Scientist: The surface we want to cover is a largely helical face of the N-terminal acetyltransferase NatA, with hydrophobic side chains bordered by polar and charged ones.

The target sequence is: MNIRNAKPSDLLNLRDCNLDCLPENYLMKYYFYHGLSWPQLSYVAETDDGEIVGYVLAKMEEDPEDVPYGHVTSLAVKRPYRRLGIAQSLMNLASRAMVENFHARYVSLHVRKSNRAALTLYEKTLQFAVSDIEPKYYADGEDAYAMKRDLKSIWDKYGPPGVPFKETRIKAES

The starting minibinder, 66 residues long, is: QSHLTFEEIIEYYEEAYAVFQYLIDIYKGKIAAAGGKDKILKKTLKMLQKGQKKVMRKYKEAIANN

Backbone model:
């Protein structure tokens, strides 16, 4: 299993890693917007045979109110390859890239309220906390949890020298 | 390794240009096969051409900033 930066040619095949069959126009707007704007922030997991079995697609938010921060737009791993730590590895690489290249202080994402496995992964393994509930966020009308992760631990290792970490306290939702 | 070097960024945009050109050529063929009247295919071709122009802009910006 190899985890590396996504190449433009990989972006043509990302739908095969997920059950979502995106129309071609959606593919162009979605994947190339991220890849062309932030080539450093997308990663793929591939087998020794070159099969893409997982990916992360991430961006920086363009008009932050306070500090730079990133957003994970899509994270997917093919079902036979789940629970092998691939999603964690993809997320950690994207988060590190956000700190090193763009000085992000936190990363955000959305997850379906019904997705208990993903909620457990983000909260228990990846140190995300729920920051808000966004009603009818998904096209089918399902609400999302908006989640954030503080990147201080990554910043301490990989942050730019002499730049203070302006901590944005991520409130715990109980 | 979570950052790209200058050469890796340049190679990224060179590959992106080639990927867009490949898709542009395919869609020109699809439009011709449909008799030139398929509005969805034409809209997709325009989007691909805009994307390739963005690639060229990003490539030039990366060179200028090195």
């Amino acid at each position: 299993m190899n985890i590396r930066n996504a190449k433009p040619s990989d972006l043509l095949n990302l739908r095969d890693c997920n059950l979502d069959c995106l129309p071609e126009n959606y593919l162009m707007k979605y994947y190339f917007y991220h890849g062309l704007s932030w080539p450093q922030l997308s990663y793929v997991a591939e087998t020794d045979d070159g099969e893409i079995v997982g990916y992360v697609l991430a961006k920086m938010e363009e008009d932050p109110e306070d500090v730079p921060y990133g957003h994970v737009t899509s994270l997917a791993v093919k079902r036979p390859y789940r629970r092998l730590g691939i999603a964690q590895s993809l997320m950690n690489l994207a988060s590190r890239a956000m700190v090193e290249n763009f000085h992000a202080r936190y990363v955000s994402l959305h997850v379906r309220k019904s997705n208990r496995a993903a909620l457990t992964l983000y909260e228990k393994t990846l140190q995300f906390a729920v920051s808000d509930i966004e009603p009818k966020y998904y096209a089918d009308g399902e609400d999302a949890y908006a989640m954030k992760r503080d990147l201080k631990s990554i910043w301490d290792k990989y942050g730019p020298p002499g730049v203070p970490f302006k901590e944005t306290r991520i409130k715990a939702e109980s | 390794q979570s950052h790209l070097t200058f050469e890796e960024i340049i190679e990224y945009y060179e590959e992106a240009y080639a990927v867009f050109q490949y898709l542009i050529d395919i869609y020109k063929g699809k439009i011709a096969a449909a008799g030139g009247k398929d509005k969805i295919l034409k809209k997709t071709l325009k989007m691909l051409q805009k994307g390739q122009k963005k690639v060229m802009r990003k490539y030039k910006e990366a060179i200028a900033n090195n």

How do they fit together?

Colleague: The binder's first helix lies across target P8, L12, M28 and F32, its second covers target M28 and L36, and its N-terminal loop reaches target R96 and E100. These structures and every change in binding are computed, with no measurement to confirm them. Each candidate is compared with the baseline, the best design so far.

Scientist: Is V19Y better, worse or the same for binding?

Colleague: About the same, by prediction, so valine stays. In the first helix, tyrosine keeps target P8 and S9 and trades L12 for F32. Binder E15 loses its hydrogen bonds to target S9, perhaps offset by new packing elsewhere.

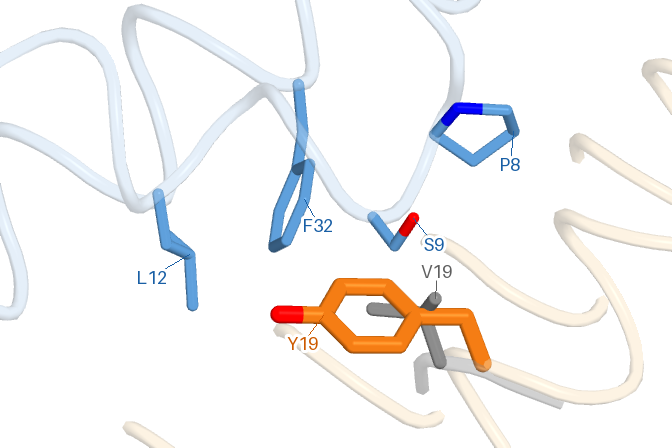
V19Y beside target P8, S9, L12 and F32, with the old side chain gray, the new one orange and target residues blue. Each close-up shows one of several predicted models, with close polar atoms joined by dashes; the text follows the consensus of the predictions, so the two can differ.

Scientist: Is I26E with K54M an upgrade over the baseline?

Colleague: Yes, a predicted upgrade, and both carry forward. Binder I26 has no steady partner, whereas glutamate forms a salt bridge with target R15. In the second helix, methionine replaces lysine against target L36, a plausible hydrophobic match. Neither mutation can take sole credit.

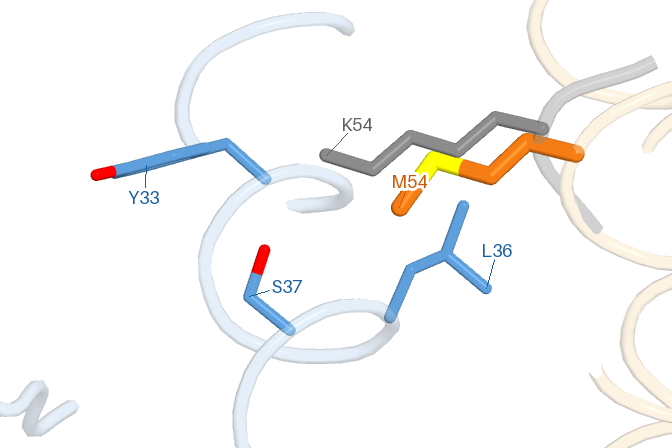
K54M near target Y33, L36 and S37.

Scientist: Is Y27K an upgrade?

Colleague: No, more of a sidegrade in the predictions, so tyrosine stays. It hydrogen-bonds to target E24 and rests against M28. Lysine makes a salt bridge with target E24 but approaches the positive R15, so attraction and repulsion may cancel.

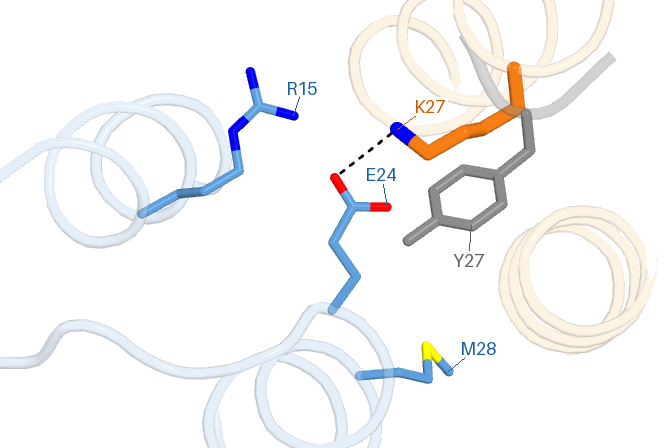
Y27K near target R15, E24 and M28.

Scientist: Should H3K be considered a gain-of-binding mutation?

Colleague: Yes, it is predicted to gain binding and joins the baseline. The loop histidine only grazes target E100 and N101, while lysine settles against E100. Their opposite charges may help, though no salt bridge appears.

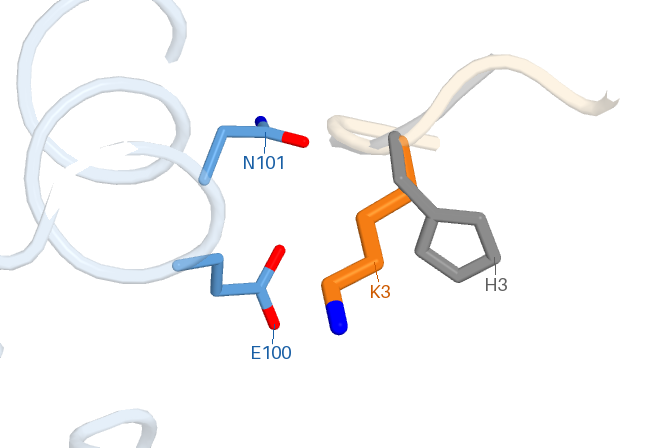
H3K beside target E100 and N101.

Scientist: Is E15I better, worse or the same as the baseline?

Colleague: Far worse in predicted binding, so it is dropped. Both side chains touch target P8 from the first helix, but glutamate also hydrogen-bonds to the backbone and side chain of target S9. Isoleucine cannot, which probably explains the loss.

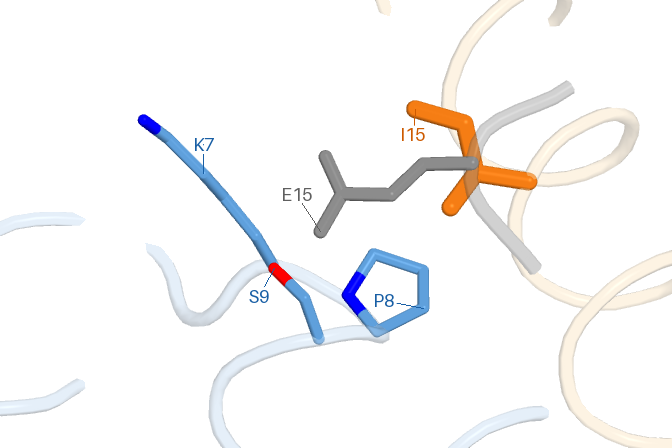
E15I beside target K7, P8 and S9.

Scientist: Is F20L an upgrade over the baseline?

Colleague: Yes, a computed upgrade, and it is kept. Leucine meets the same target residues, F32 and L36, while binder Y13 moves its hydrogen bond from the backbone of target L36 to that of S37. The smaller side chain may let the helix settle differently.

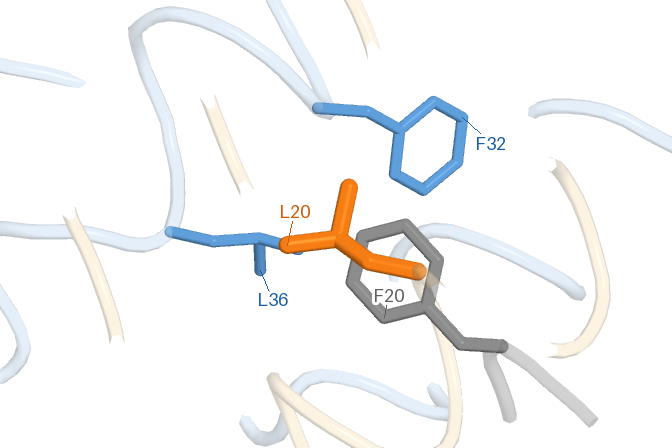
F20L against target F32 and L36.

Scientist: Is Q1M with E15I an upgrade?

Colleague: No, a large predicted downgrade, and neither stays. The binder's first residue only skims the target before and after. Isoleucine again forfeits the bonds to target S9, the likely cause given its effect alone.

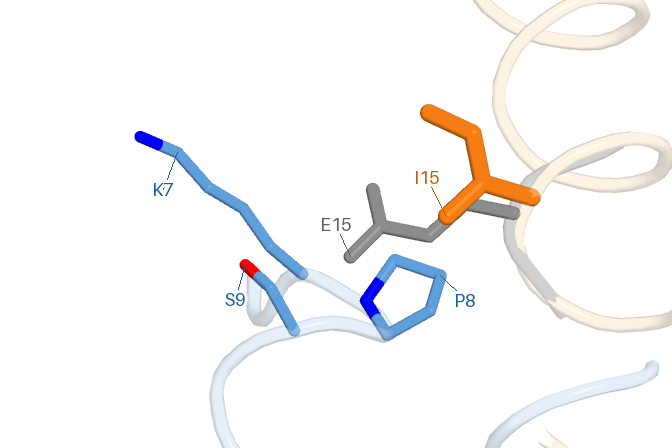
E15I with target K7, P8 and S9.

Scientist: Does the candidate with K3E and E15R gain binding?

Colleague: No, it is expected to lose a great deal and is discarded. Glutamate at binder position 3 leaves target E100, possibly repelled. Arginine keeps target P8 but lacks the S9 bonds. Either mutation could contribute.

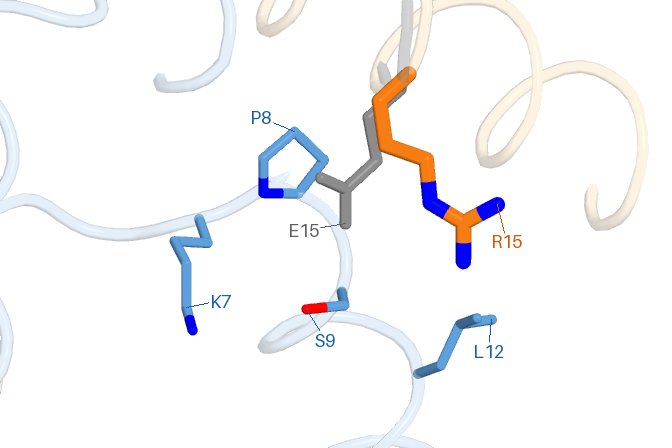
E15R near target K7, P8, S9 and L12.

Scientist: How about Q1F with K3N: better, worse or the same?

Colleague: Far worse, as modelled, so the baseline holds. Phenylalanine turns a loosely engaged terminus into packing against target L93, R96, A97 and E100. However, asparagine only brushes target E100, and binder S2 loses target R96. The added packing may come at the expense of the loop's placement.

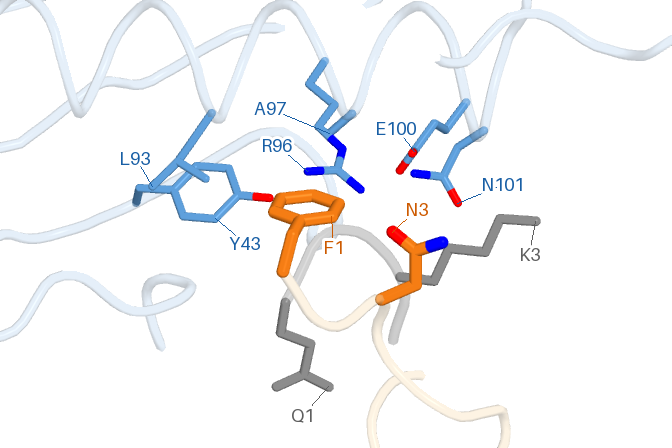
Q1F and K3N near target Y43, L93, R96, A97, E100 and N101.

Scientist: Are Q1N, L20F and M54K together an upgrade over the baseline?

Colleague: No, a predicted sideways move, which is not kept. Binder position 1 stays peripheral, phenylalanine adds target Y33 to F32 and L36, and lysine exchanges methionine's current partner, target Y33, for S37 and a salt bridge with E62. These contacts may compensate for reversing two earlier mutations.

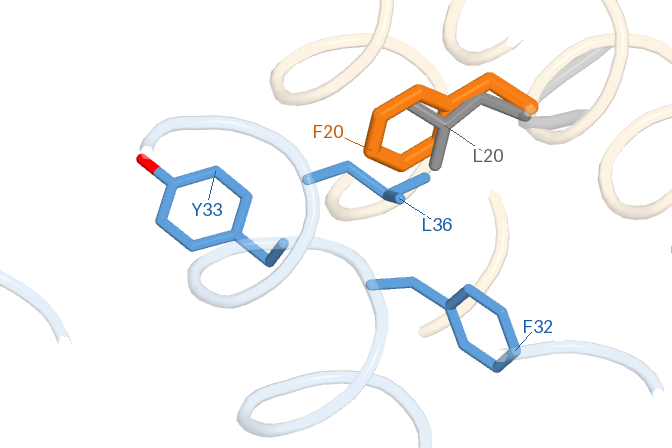
L20F against target F32, Y33 and L36.

Scientist: Is S2T an upgrade?

Colleague: No, a computed sidegrade, so serine remains. Threonine preserves the loop's hydrogen bonds to target E100 and N101 and adds contact with A97, while binder K3 loses target E100. That may be an even trade.

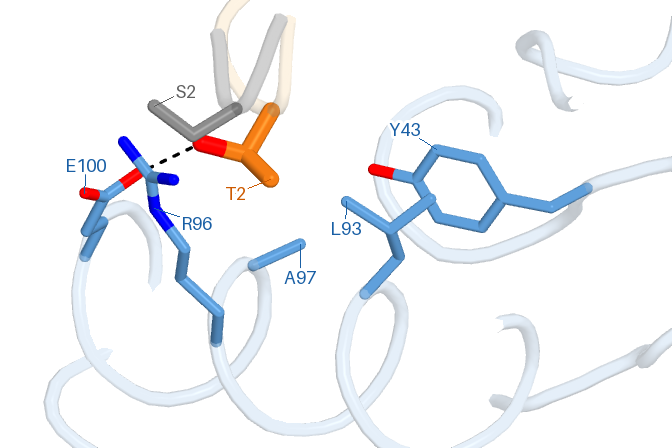
S2T near target Y43, L93, R96, A97 and E100.

Scientist: Should L4Y with E15D count as a gain of binding?

Colleague: No, predicted binding falls sharply, and both are dropped. Leucine lies against target N5, P39 and Q40, where tyrosine adds hydrogen bonds to N5 and the P39 backbone, but binder S2 loses its contacts. Aspartate keeps glutamate's charge yet misses target S9, perhaps because it is too short.

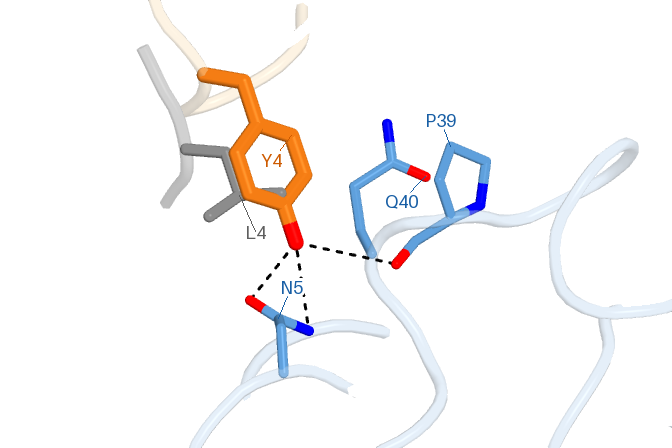
L4Y beside target N5, P39 and Q40.

Scientist: Is S2Y with V19Y better, worse or the same?

Colleague: Far worse by prediction, so neither is kept. Tyrosine at binder position 2 touches target L93 but gives up the E100 and N101 bonds. At position 19 it gains target S9 but loses P8 and F32. Since V19Y alone is roughly neutral in the starting design, suspicion leans toward S2Y.

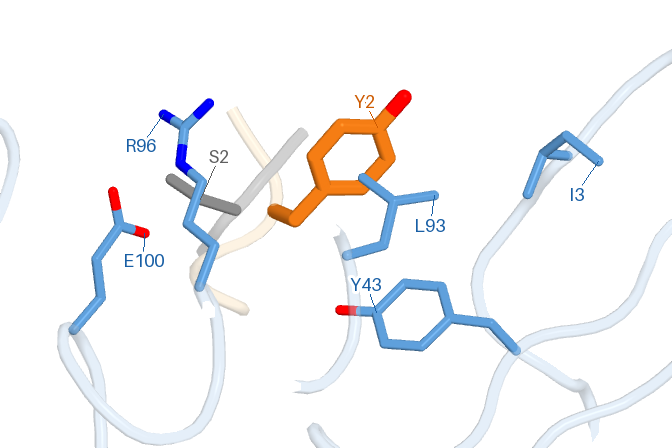
S2Y near target I3, Y43, L93, R96 and E100.

Scientist: Is S2T with G51Y an upgrade over the baseline?

Colleague: Yes, a modelled upgrade, and both carry forward. Threonine keeps serine's bonds and adds one to target R96. In the second helix, glycine scarcely reaches target Y33, whereas tyrosine lies against F32, Y33 and L36 and hydrogen-bonds to the K29 backbone. S2T alone changes little, so filling this space probably drives the gain.

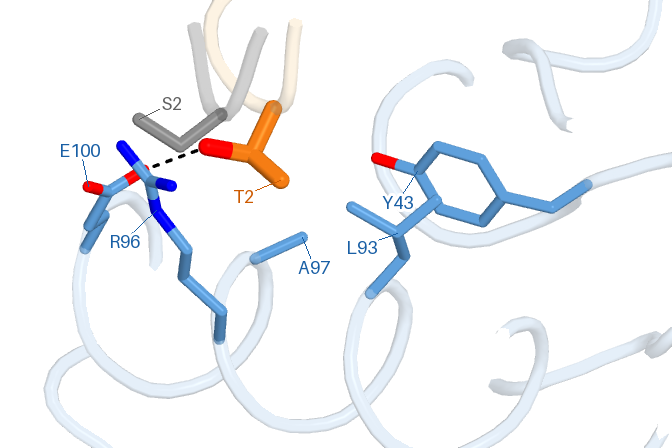
S2T with target Y43, L93, R96, A97 and E100.

Scientist: Is the candidate with K3Y, Y12L and E15Y an upgrade?

Colleague: No, a large predicted downgrade, and it is discarded. The mutations remove side chains that touch target E100 and hydrogen-bond to the G35 backbone and S9. This candidate cannot be placed reliably on the target, so there are no new contacts to explain the result.

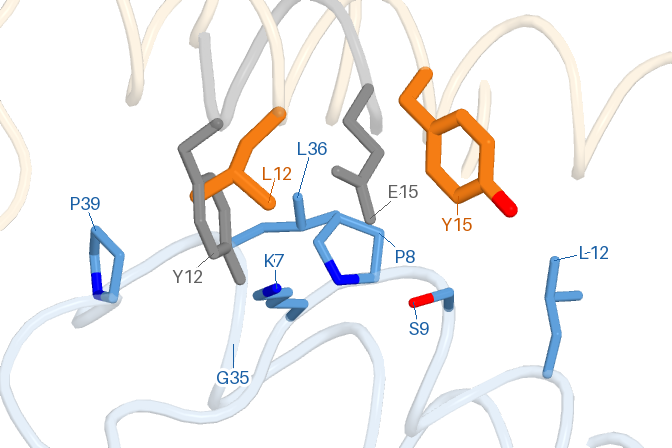
Y12L and E15Y with target residues including P8, S9, G35 and P39.

Scientist: Should Q1S, I40L and M54E together be considered a gain of binding?

Colleague: Yes, a predicted gain, and all three are kept. Binder positions 1 and 40 remain marginal, and glutamate touches target L36 as methionine does in the baseline. Binder T2 rearranges its hydrogen bonds and binder Y51 adds packing against target K29, but the contacts offer no clear explanation.

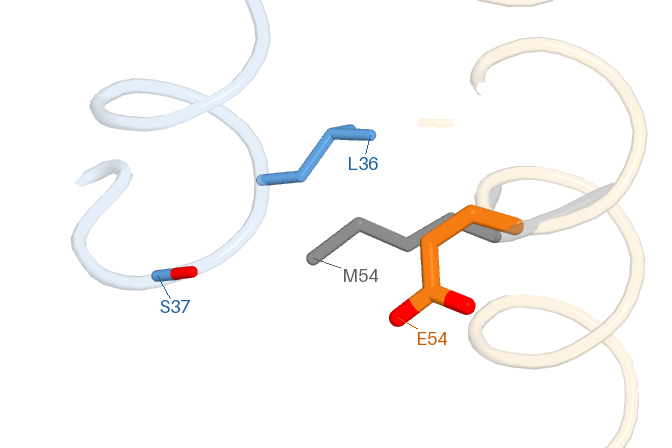
M54E beside target L36 and S37.

Scientist: Which design is best overall?

Colleague: That last candidate, which has a confidently modelled interface and is predicted to bind far better than the start. Relative to the start, it carries Q1S, S2T, H3K, F20L, I26E, I40L, G51Y and K54E.

Its sequence is: STKLTFEEIIEYYEEAYAVLQYLIDEYKGKIAAAGGKDKLLKKTLKMLQKYQKEVMRKYKEAIANN

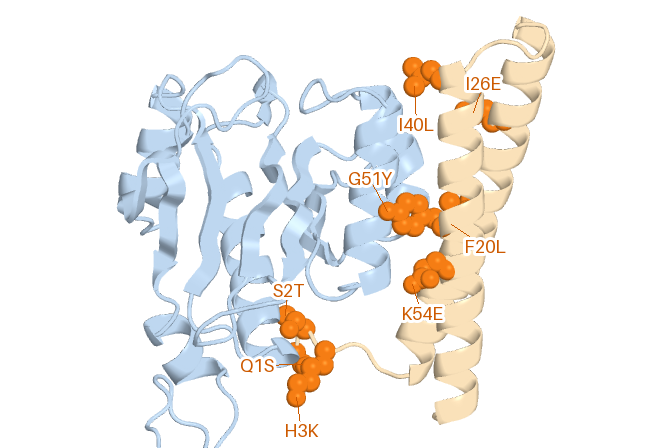
The final complex, with the target pale blue, the binder pale orange and side chains that differ from the start as orange spheres.

Scientist: So what does this target want from a binder?

Colleague: The predictions favor glutamate at binder position 15, hydrogen-bonded to target S9. They also favor a hydrophobic center, with binder V19, L20, L23 and M47 covering target P8, L12, M28 and F32. Tyrosines at binder positions 12 and 51 combine packing with bonds to the target backbone.

At the edges, the favored binders have serine or threonine at position 2 and lysine at 3, near target E100, and glutamate at 26, facing target R15. Binder position 54 appears tolerant of different charges.

The clearest thing to avoid is replacing binder E15: every candidate that does so is predicted to bind far worse, even with aspartate. Aromatic residues in the first four binder positions also look risky, although they only appear alongside other mutations.